Biochemist: The target is a ChrR-like cupin domain-containing protein from Pseudomonadota.

Target sequence: MLYQQVDTAVIDGESLPWVPFTPYSDDVLLKYFKLDPIRGEIIVLMKAPKTMQLPKHHHSGTVVVYTLEGQWKYKEHDWVAGPGSVVFETAASCHTPEVVSTDEEGGYVVTLVTVMGDLVFVDENDKVLAIENWKTAMQRYLAYCEQHDIAPRDLTAFN

Starting minibinder: GEEREEELQEIFEEIMELVEDLMEEDFDDLLYEFIEYQFSHAAALLAFVMQHEVSEEQYEEAREELEDSLEILAYILDGELSNVEDIFEFFFQ

Here is the predicted structure of the unmutated complex.
């Protein structure tokens, strides 16, 4: 049974898998901490190589990004985010992410991301490719766990 | 097109009416958060369909999601779904 009760909790991130961000990328990896169906919230650690290519997307809610490693930006903005920075994304904003640099050759930009609501991925003609949210993230996580014989955690309960 | 947008807008207007009624009820905080997300999700889907060219398949998916939100909210207002556990069971059938 999913999401019985919200309470203060802790989860050990080392016990969670890095899941490829399919179908968009095999090289961008996601570690899901919380998939909240009540608030439509995702809490995720993202690991992106310099070769990252993800579609442009709109979002319905706020996004907060804390950068742990590397330098990244959105093509639409002049600023570059590095370690220790906090990026706040307003509702209804639209962005295309890119990696600027990594600390080491073959390294990653690593970010902790909280997403509220939906993301709508679009192509270069603004046609909708996909809508991403806690549900699509749960499907991706569970499919990965099944494929790799991993016992899934109840990420709706942060457990 | 314009006819498709009008269909979604009509569903969304029904959702708004349900939400207005639901906000007068005495629910716990988690149920209010769920109702609020259903509303914001529906509004986001409508806004994206109105602002972007979508395929027939993408339109039908958006319409189904709005209809699902409408149904869930109606069940909550009628007392059929009164807590988040029941909503999860319905939502994950």
């Amino acid at each position: 049974m999913l999401y019985q009760q919200v309470d203060t909790a802790v989860i050990d991130g080392e016990s969670l898998p890095w899941v490829p961000f399919t179908p968009y990328s095999d090289d961008v990896l996601l570690k899901y901490f919380k998939l909240d169906p009540i608030r439509g919230e995702i809490i995720v650690l993202m690991k992106a190589p310099k070769t990252m290519q993800l579609p442009k997307h709109h979002h319905s809610g706020t996004v907060v990004v804390y950068t742990l490693e590397g330098q990244w930006k959105y093509k639409e903005h002049d600023w570059v985010a590095g370690p220790g920075s906090v990026v706040f994304e307003t509702a209804a904003s639209c962005h295309t992410p890119e990696v600027v640099s990594t600390d080491e050759e073959g390294g990653y930009v690593v970010t902790l991301v909280t997403v509220m609501g939906d993301l709508v991925f679009v192509d270069e003609n603004d046609k909708v490719l996909a809508i991403e949210n806690w549900k699509t993230a749960m499907q991706r996580y569970l499919a990965y766990c099944e494929q790799h014989d991993i016992a899934p955690r109840d990420l709706t309960a942060f457990n | 097109g314009e006819e498709r947008e009008e269909e979604l807008q009509e569903i969304f207007e029904e959702i708004m009416e349900l939400v207005e009624d639901l906000m007068e009820e005495d629910f716990d905080d988690l149920l209010y958060e769920f109702i609020e997300y259903q509303f914001s999700h529906a509004a986001a889907l409508l806004a994206f369909v109105m602002q972007h060219e979508v395929s027939e398949e993408q339109y039908e998916e958006a319409r189904e999601e709005l209809e699902d939100s409408l149904e869930i909210l109606a069940y909550i207002l009628d007392g059929e779904l009164s807590n988040v556990e029941d909503i999860f069971e319905f939502f994950f059938q």

Structural biologist: All structures and binding changes here are computed predictions, not observations.

Biochemist: The first step makes binder replacements L30→Y, Y37→N and F92→M. L30 grazes target Y3, I38 and R39; Y37 packs against target I38, R39, G40 and W134 and hydrogen-bonds to D118; F92 meets that same W134. Is the complex more or less stable?

Structural biologist: Predicted to be less stable, with no reliable pose. Removing two interface rings may be responsible, but the replacements aren't separated.

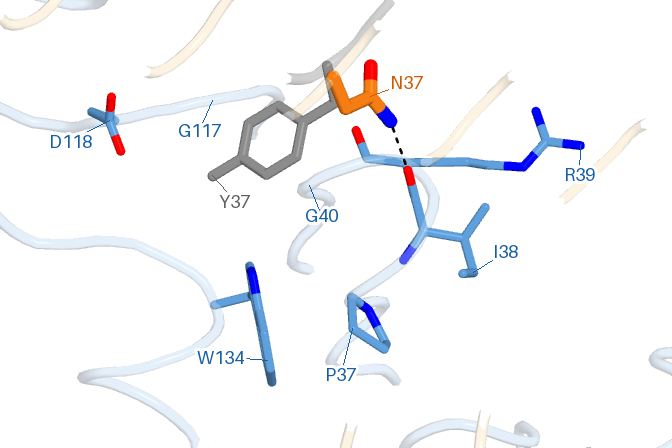
Y37→N near target I38, R39, D118 and W134, with the old side chain gray, the new one orange and target residues blue. Dashes in these pictures mark polar contacts in a single prediction; the description keeps to bonds found in a majority of the models.

Biochemist: Y32 has no lasting target contact. Is Y32→R tighter or looser than the reference, our best design so far?

Structural biologist: Neither; predicted affinity is similar. Arginine makes no lasting contact either, which probably explains the tolerance.

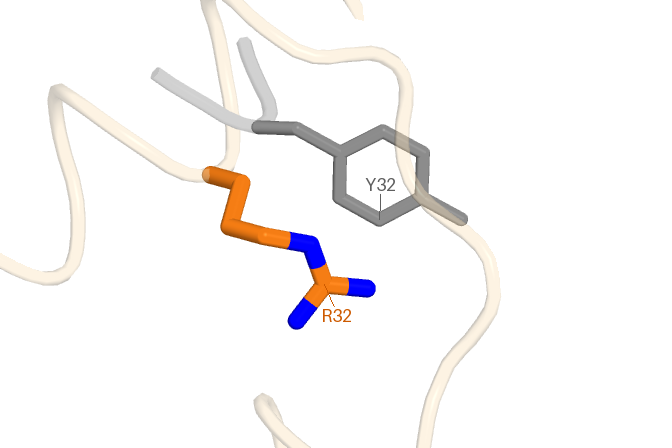
Y32→R, with no target residue close enough to draw.

Biochemist: What do L30→I, E33→Q and F91→Y do together? L30 is peripheral, E33 salt-bridges to target R39, and F91 has no consistent contact.

Structural biologist: The modelled interaction holds. Q33 loses the bridge but still packs against target R39, I30 brushes target I38, and Y91 reaches target P37 and W134. Gains may offset losses.

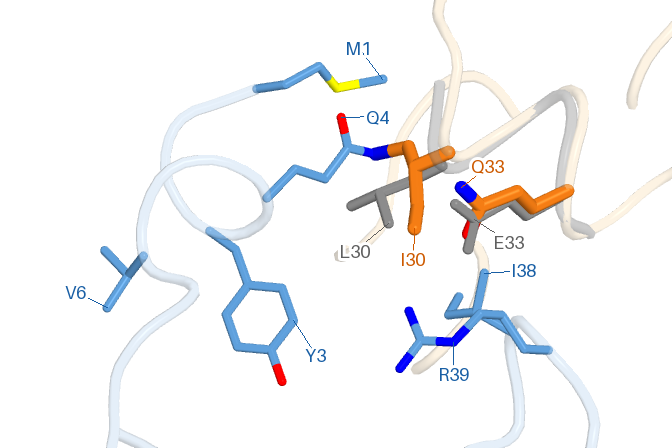
L30→I and E33→Q near target Y3, I38 and R39.

Biochemist: Should I prioritize Y37→L, F48→Y and F88→Y? Besides Y37's contacts, F48 lies against target H58 and V120, and F88 against target L2, Y3, P37 and I38.

Structural biologist: No, predicted binding falls, and the pose is uncertain. Y37 is again a suspect, though any of them could contribute.

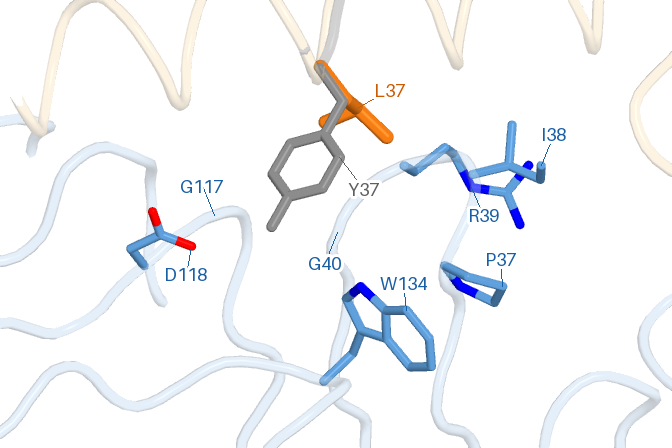
Y37→L, overlaid on the earlier pose, near target I38, D118 and W134.

Biochemist: How does Y37→F with E53→R and F88→L compare? Y37 and F88 are well packed, while loop residue E53 skims target D126, K127 and V128.

Structural biologist: It falls short in the prediction, without a dependable pose. Phenylalanine lacks the hydroxyl that bonds to target D118, but this combination can't establish a cause.

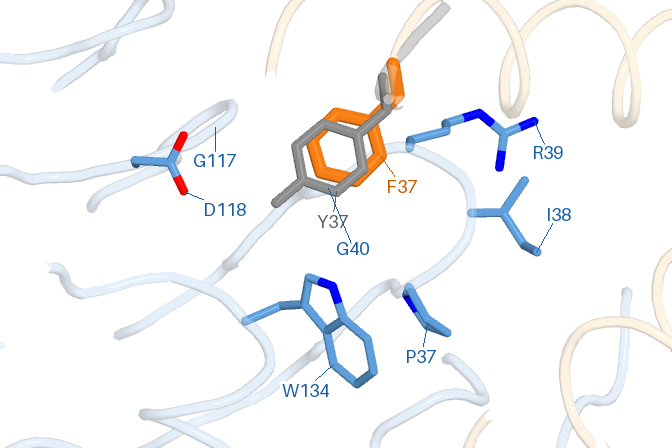
Y37→F near target I38, D118 and W134.

Biochemist: Loop residue V54 rests on target V128. Would V54→A change the complex's stability?

Structural biologist: It is computed to be about equally stable. Alanine loses that contact, so it apparently contributes little here.

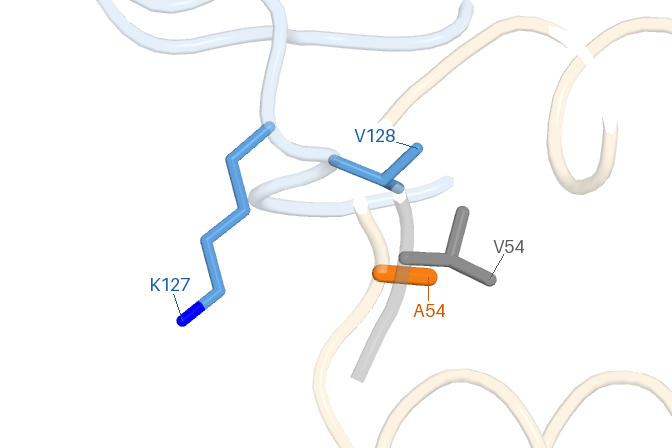
V54→A near target K127 and V128.

Biochemist: L30 only fringes the interface. Is L30→F tighter or looser?

Structural biologist: Neither, by prediction. F30 packs against target I38, but the binder shifts, gaining contacts with target K135 and M138 while E33 loses its packing on target R39. It looks like an even trade.

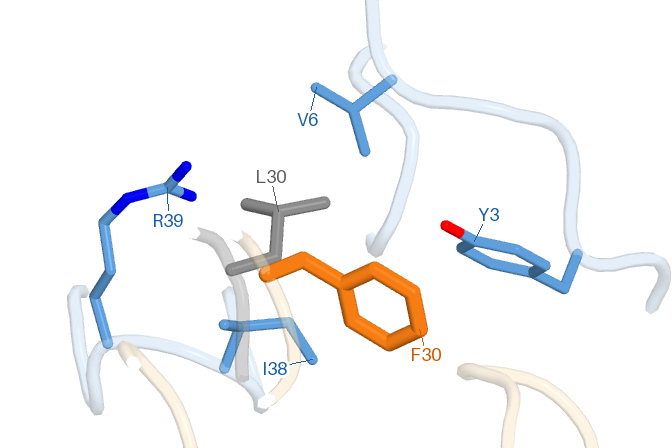
L30→F near target Y3, V6, I38 and R39.

Biochemist: What does Y37→L do alone, replacing the ring against target I38, R39, G40 and W134?

Structural biologist: It loosens the predicted interaction, leaving no convincing pose. Hydrophobicity alone seems insufficient: leucine lacks tyrosine's flat face, reach and hydroxyl. Losing Y37 could also account for the earlier setbacks.

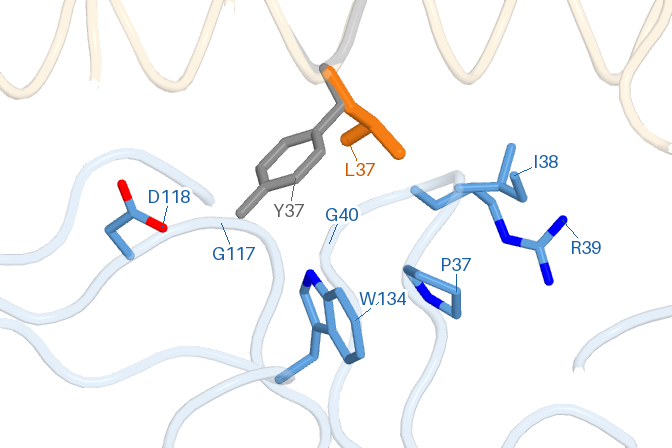
Y37→L, overlaid on the earlier pose, near target R39, G40, D118 and W134.

Biochemist: F34 leans on target I38. Should I prioritize F34→I?

Structural biologist: No particular reason; expected binding is about unchanged. Isoleucine keeps that contact, suggesting it needs no ring.

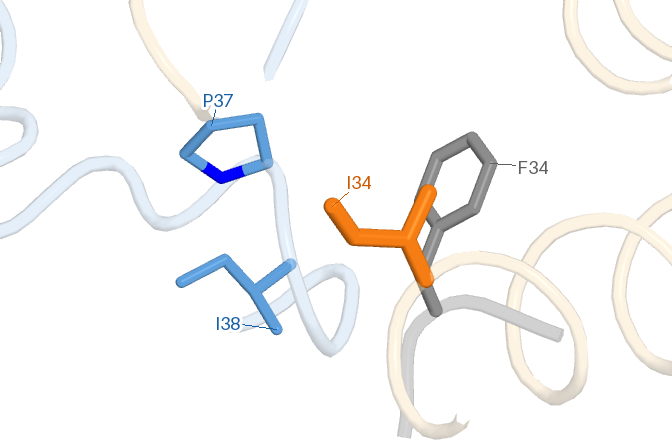
F34→I near target P37 and I38.

Biochemist: How does F48→Y with H52→G and F88→L compare? F48 contacts target H58 and V120, H52 hydrogen-bonds to target H58 and the D126 backbone, and F88 covers target L2, Y3, P37 and I38.

Structural biologist: It outperforms the reference in the prediction and replaces it. The binder shifts: Y48 meets target V128 and I131, G52 grazes V128, and L88 retains target Y3, P37 and I38. Glycine's flexibility may permit a better fit, though no replacement earns individual credit.

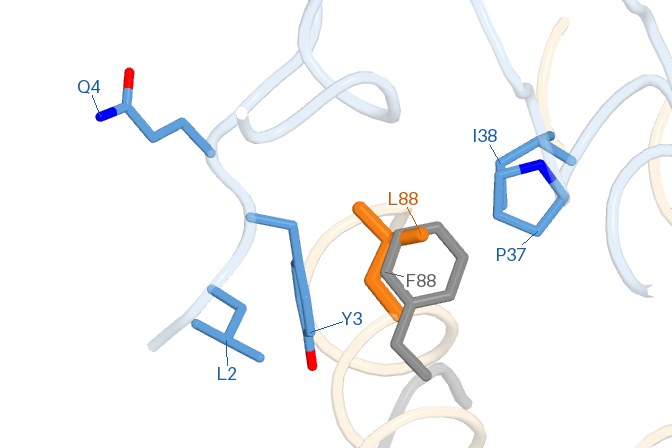
F88→L near target L2, Y3, P37 and I38.

Biochemist: G52 and E85 lightly touch target V128 and Y3 respectively, and L88 packs against target Y3, P37 and I38. Would G52→I, E85→V and L88→W make the complex more or less stable?

Structural biologist: Much less stable, by prediction, with no trustworthy pose. Isoleucine might strain the loop, or tryptophan crowd the target's surface.

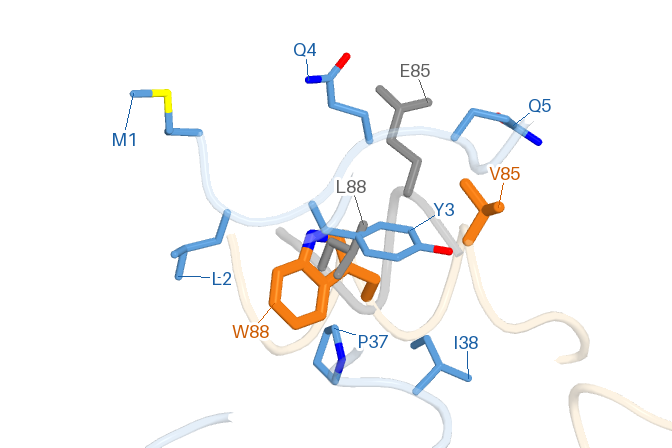
L88→W and E85→V near target Y3, P37 and I38.

Biochemist: F91 now brushes target P37. Is F91→M tighter or looser?

Structural biologist: Predicted tighter, so it becomes the reference. M91 lightly contacts target P37 and W134, and binder E65 gains a salt bridge to target K135. Flexible methionine may fit better, though such light contacts explain little.

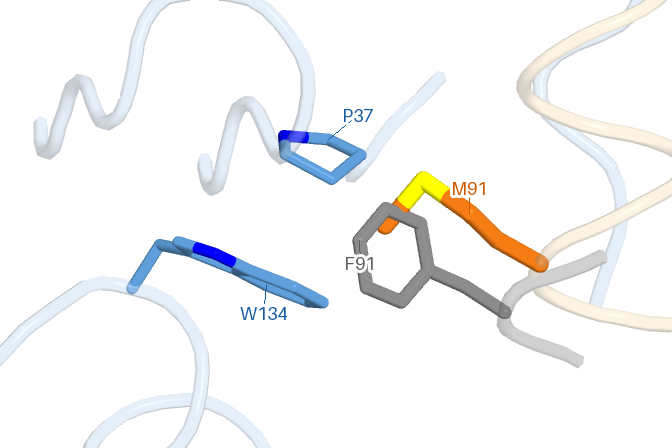
F91→M near target P37 and W134.

Biochemist: What do E33→Y, E65→D and L88→I do? E33 and E65 salt-bridge to target R39 and K135 respectively; L88 sits on target Y3, P37 and I38.

Structural biologist: They loosen the modelled interaction. I88 keeps those partners and Y33 still packs on target R39, but the shorter D65 loses contact. Both bridges disappear, a plausible cause.

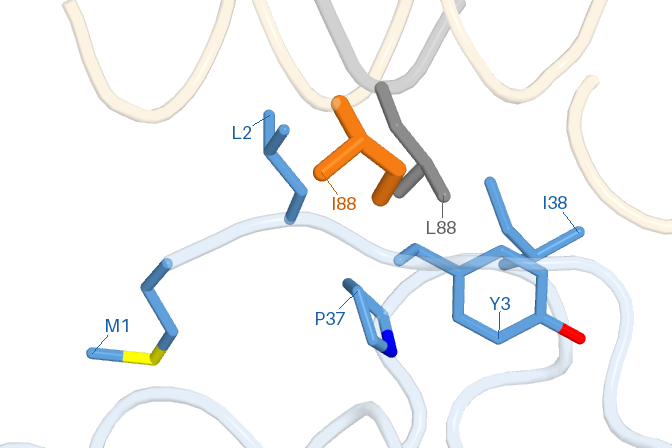
L88→I near target Y3, P37 and I38.

Biochemist: Should I prioritize E53→I, Q58→I and E65→Y? Binder E53 and Q58 currently lack stable contacts, while E65 pairs with target K135.

Structural biologist: Yes, predicted binding rises, and this becomes the reference. In a shifted pose, I53 packs on target K127 and forms a backbone hydrogen bond with target V128, which I58 also contacts. Y65 hydrogen-bonds to target N133 and lies against K135. Together these seem to outweigh losing the bridge and Y37's bond to target D118.

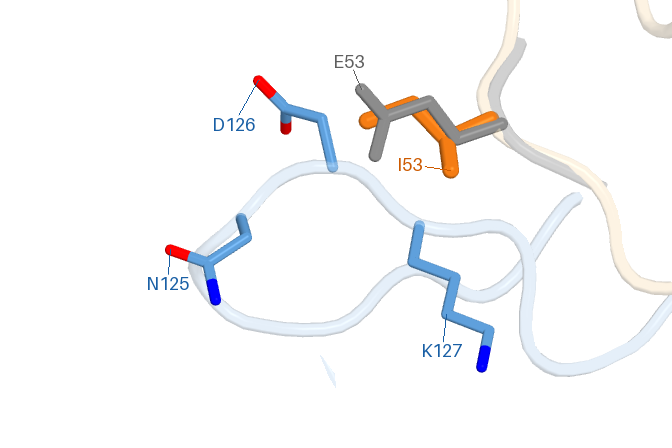
E53→I, with the old binder overlaid on the new pose, near target N125, D126 and K127.

Biochemist: E61 just reaches target I131. How does E61→D compare?

Structural biologist: It falls far short in the prediction. D61 loses contact, and binder Y65's bond to target N133 disappears. Shortening the side chain may unsettle its neighbours, but the contacts hardly explain so large a drop.

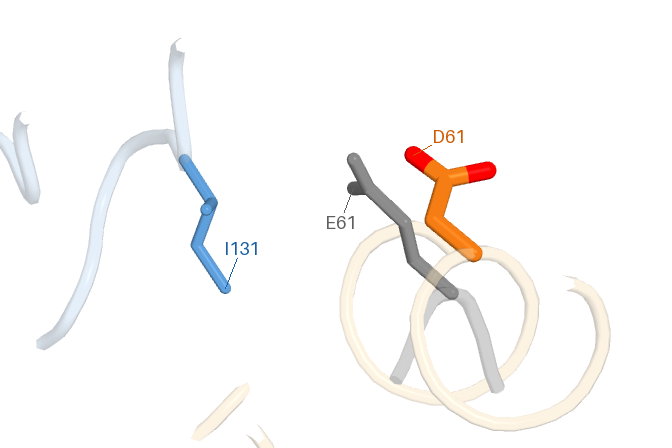
E61→D near target I131.

Biochemist: E33 packs against target R39. Would E33→L make the complex more or less stable?

Structural biologist: Far less stable, as computed, and no clear pose emerges. Since glutamine was tolerated in an earlier combination, the arginine may need a polar neighbour more than a charged one.

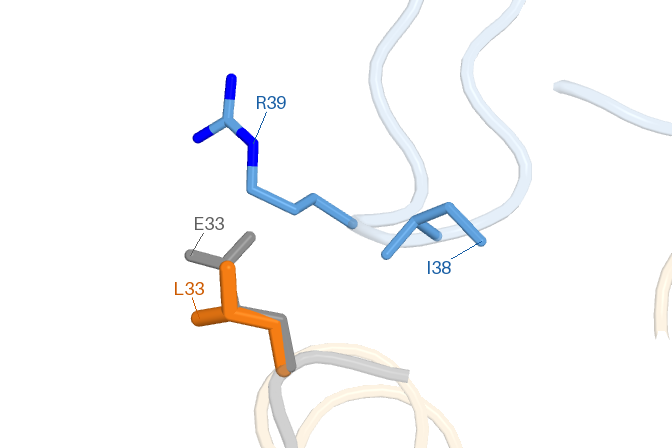
E33→L near target I38 and R39.

Biochemist: D29 has no persistent target contact. Is D29→E tighter or looser?

Structural biologist: Predicted tighter, and it is carried forward. E29 has no persistent contact either, so the interface offers no explanation. Glutamate's greater preference for helices might help.

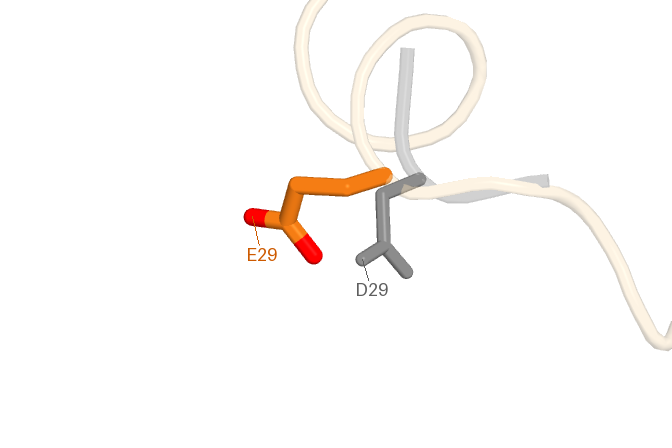
D29→E, with no target residue close enough to draw.

Biochemist: L30 skims target V6, I38 and R39. What does L30→D do?

Structural biologist: It greatly loosens the predicted interaction. D30 salt-bridges to target R39, but binder Y65 loses its bond to target N133. Isoleucine and phenylalanine were tolerated here, so a charge beside hydrophobic residues, or aspartate's poor fit in helices, may cost more than the bridge returns.

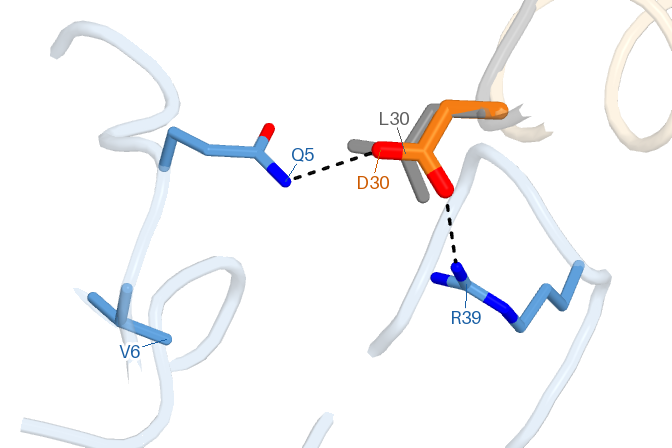
L30→D near target Q5, V6 and R39.

Biochemist: Which design is best overall?

Structural biologist: The one carrying D29→E, F48→Y, H52→G, E53→I, Q58→I, E65→Y, F88→L and F91→M. It has a confidently modelled interface and is predicted to bind far better than the start.

Final sequence: GEEREEELQEIFEEIMELVEDLMEEDFDELLYEFIEYQFSHAAALLAYVMQGIVSEEIYEEAREYLEDSLEILAYILDGELSNVEDILEFMFQ

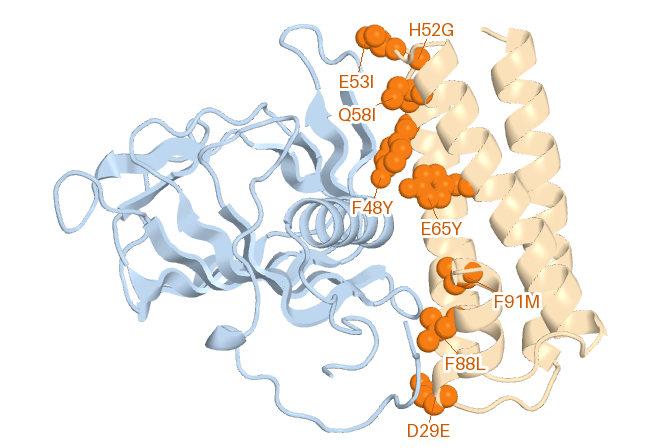
The whole final complex, with the target pale blue, the binder pale orange and side chains that differ from the start as orange spheres.

Biochemist: What does this target want from a binder?

Structural biologist: The predictions favor hydrophobic cover for target Y3, P37, I38 and W134, supplied by binder F34, Y37, V84, L88, M91 and F92. Position 37 favors tyrosine, while 34 accepts isoleucine too.

They also favor binder I53, V54 and I58 along target K127 and V128, and L45 against target I131. Polar partners complete the interface: binder E33 for target R39, H41 and Y48 for target D118, and Y65 for target N133. Y48, G52 and L88 are supported only as a group, as are I53, I58 and Y65.

Glutamate is favored over aspartate at binder positions 29 and 61. The predictions argue against leucine at 33 or 37, aspartate at 30 even with its new salt bridge, and the combination of I52, V85 and W88.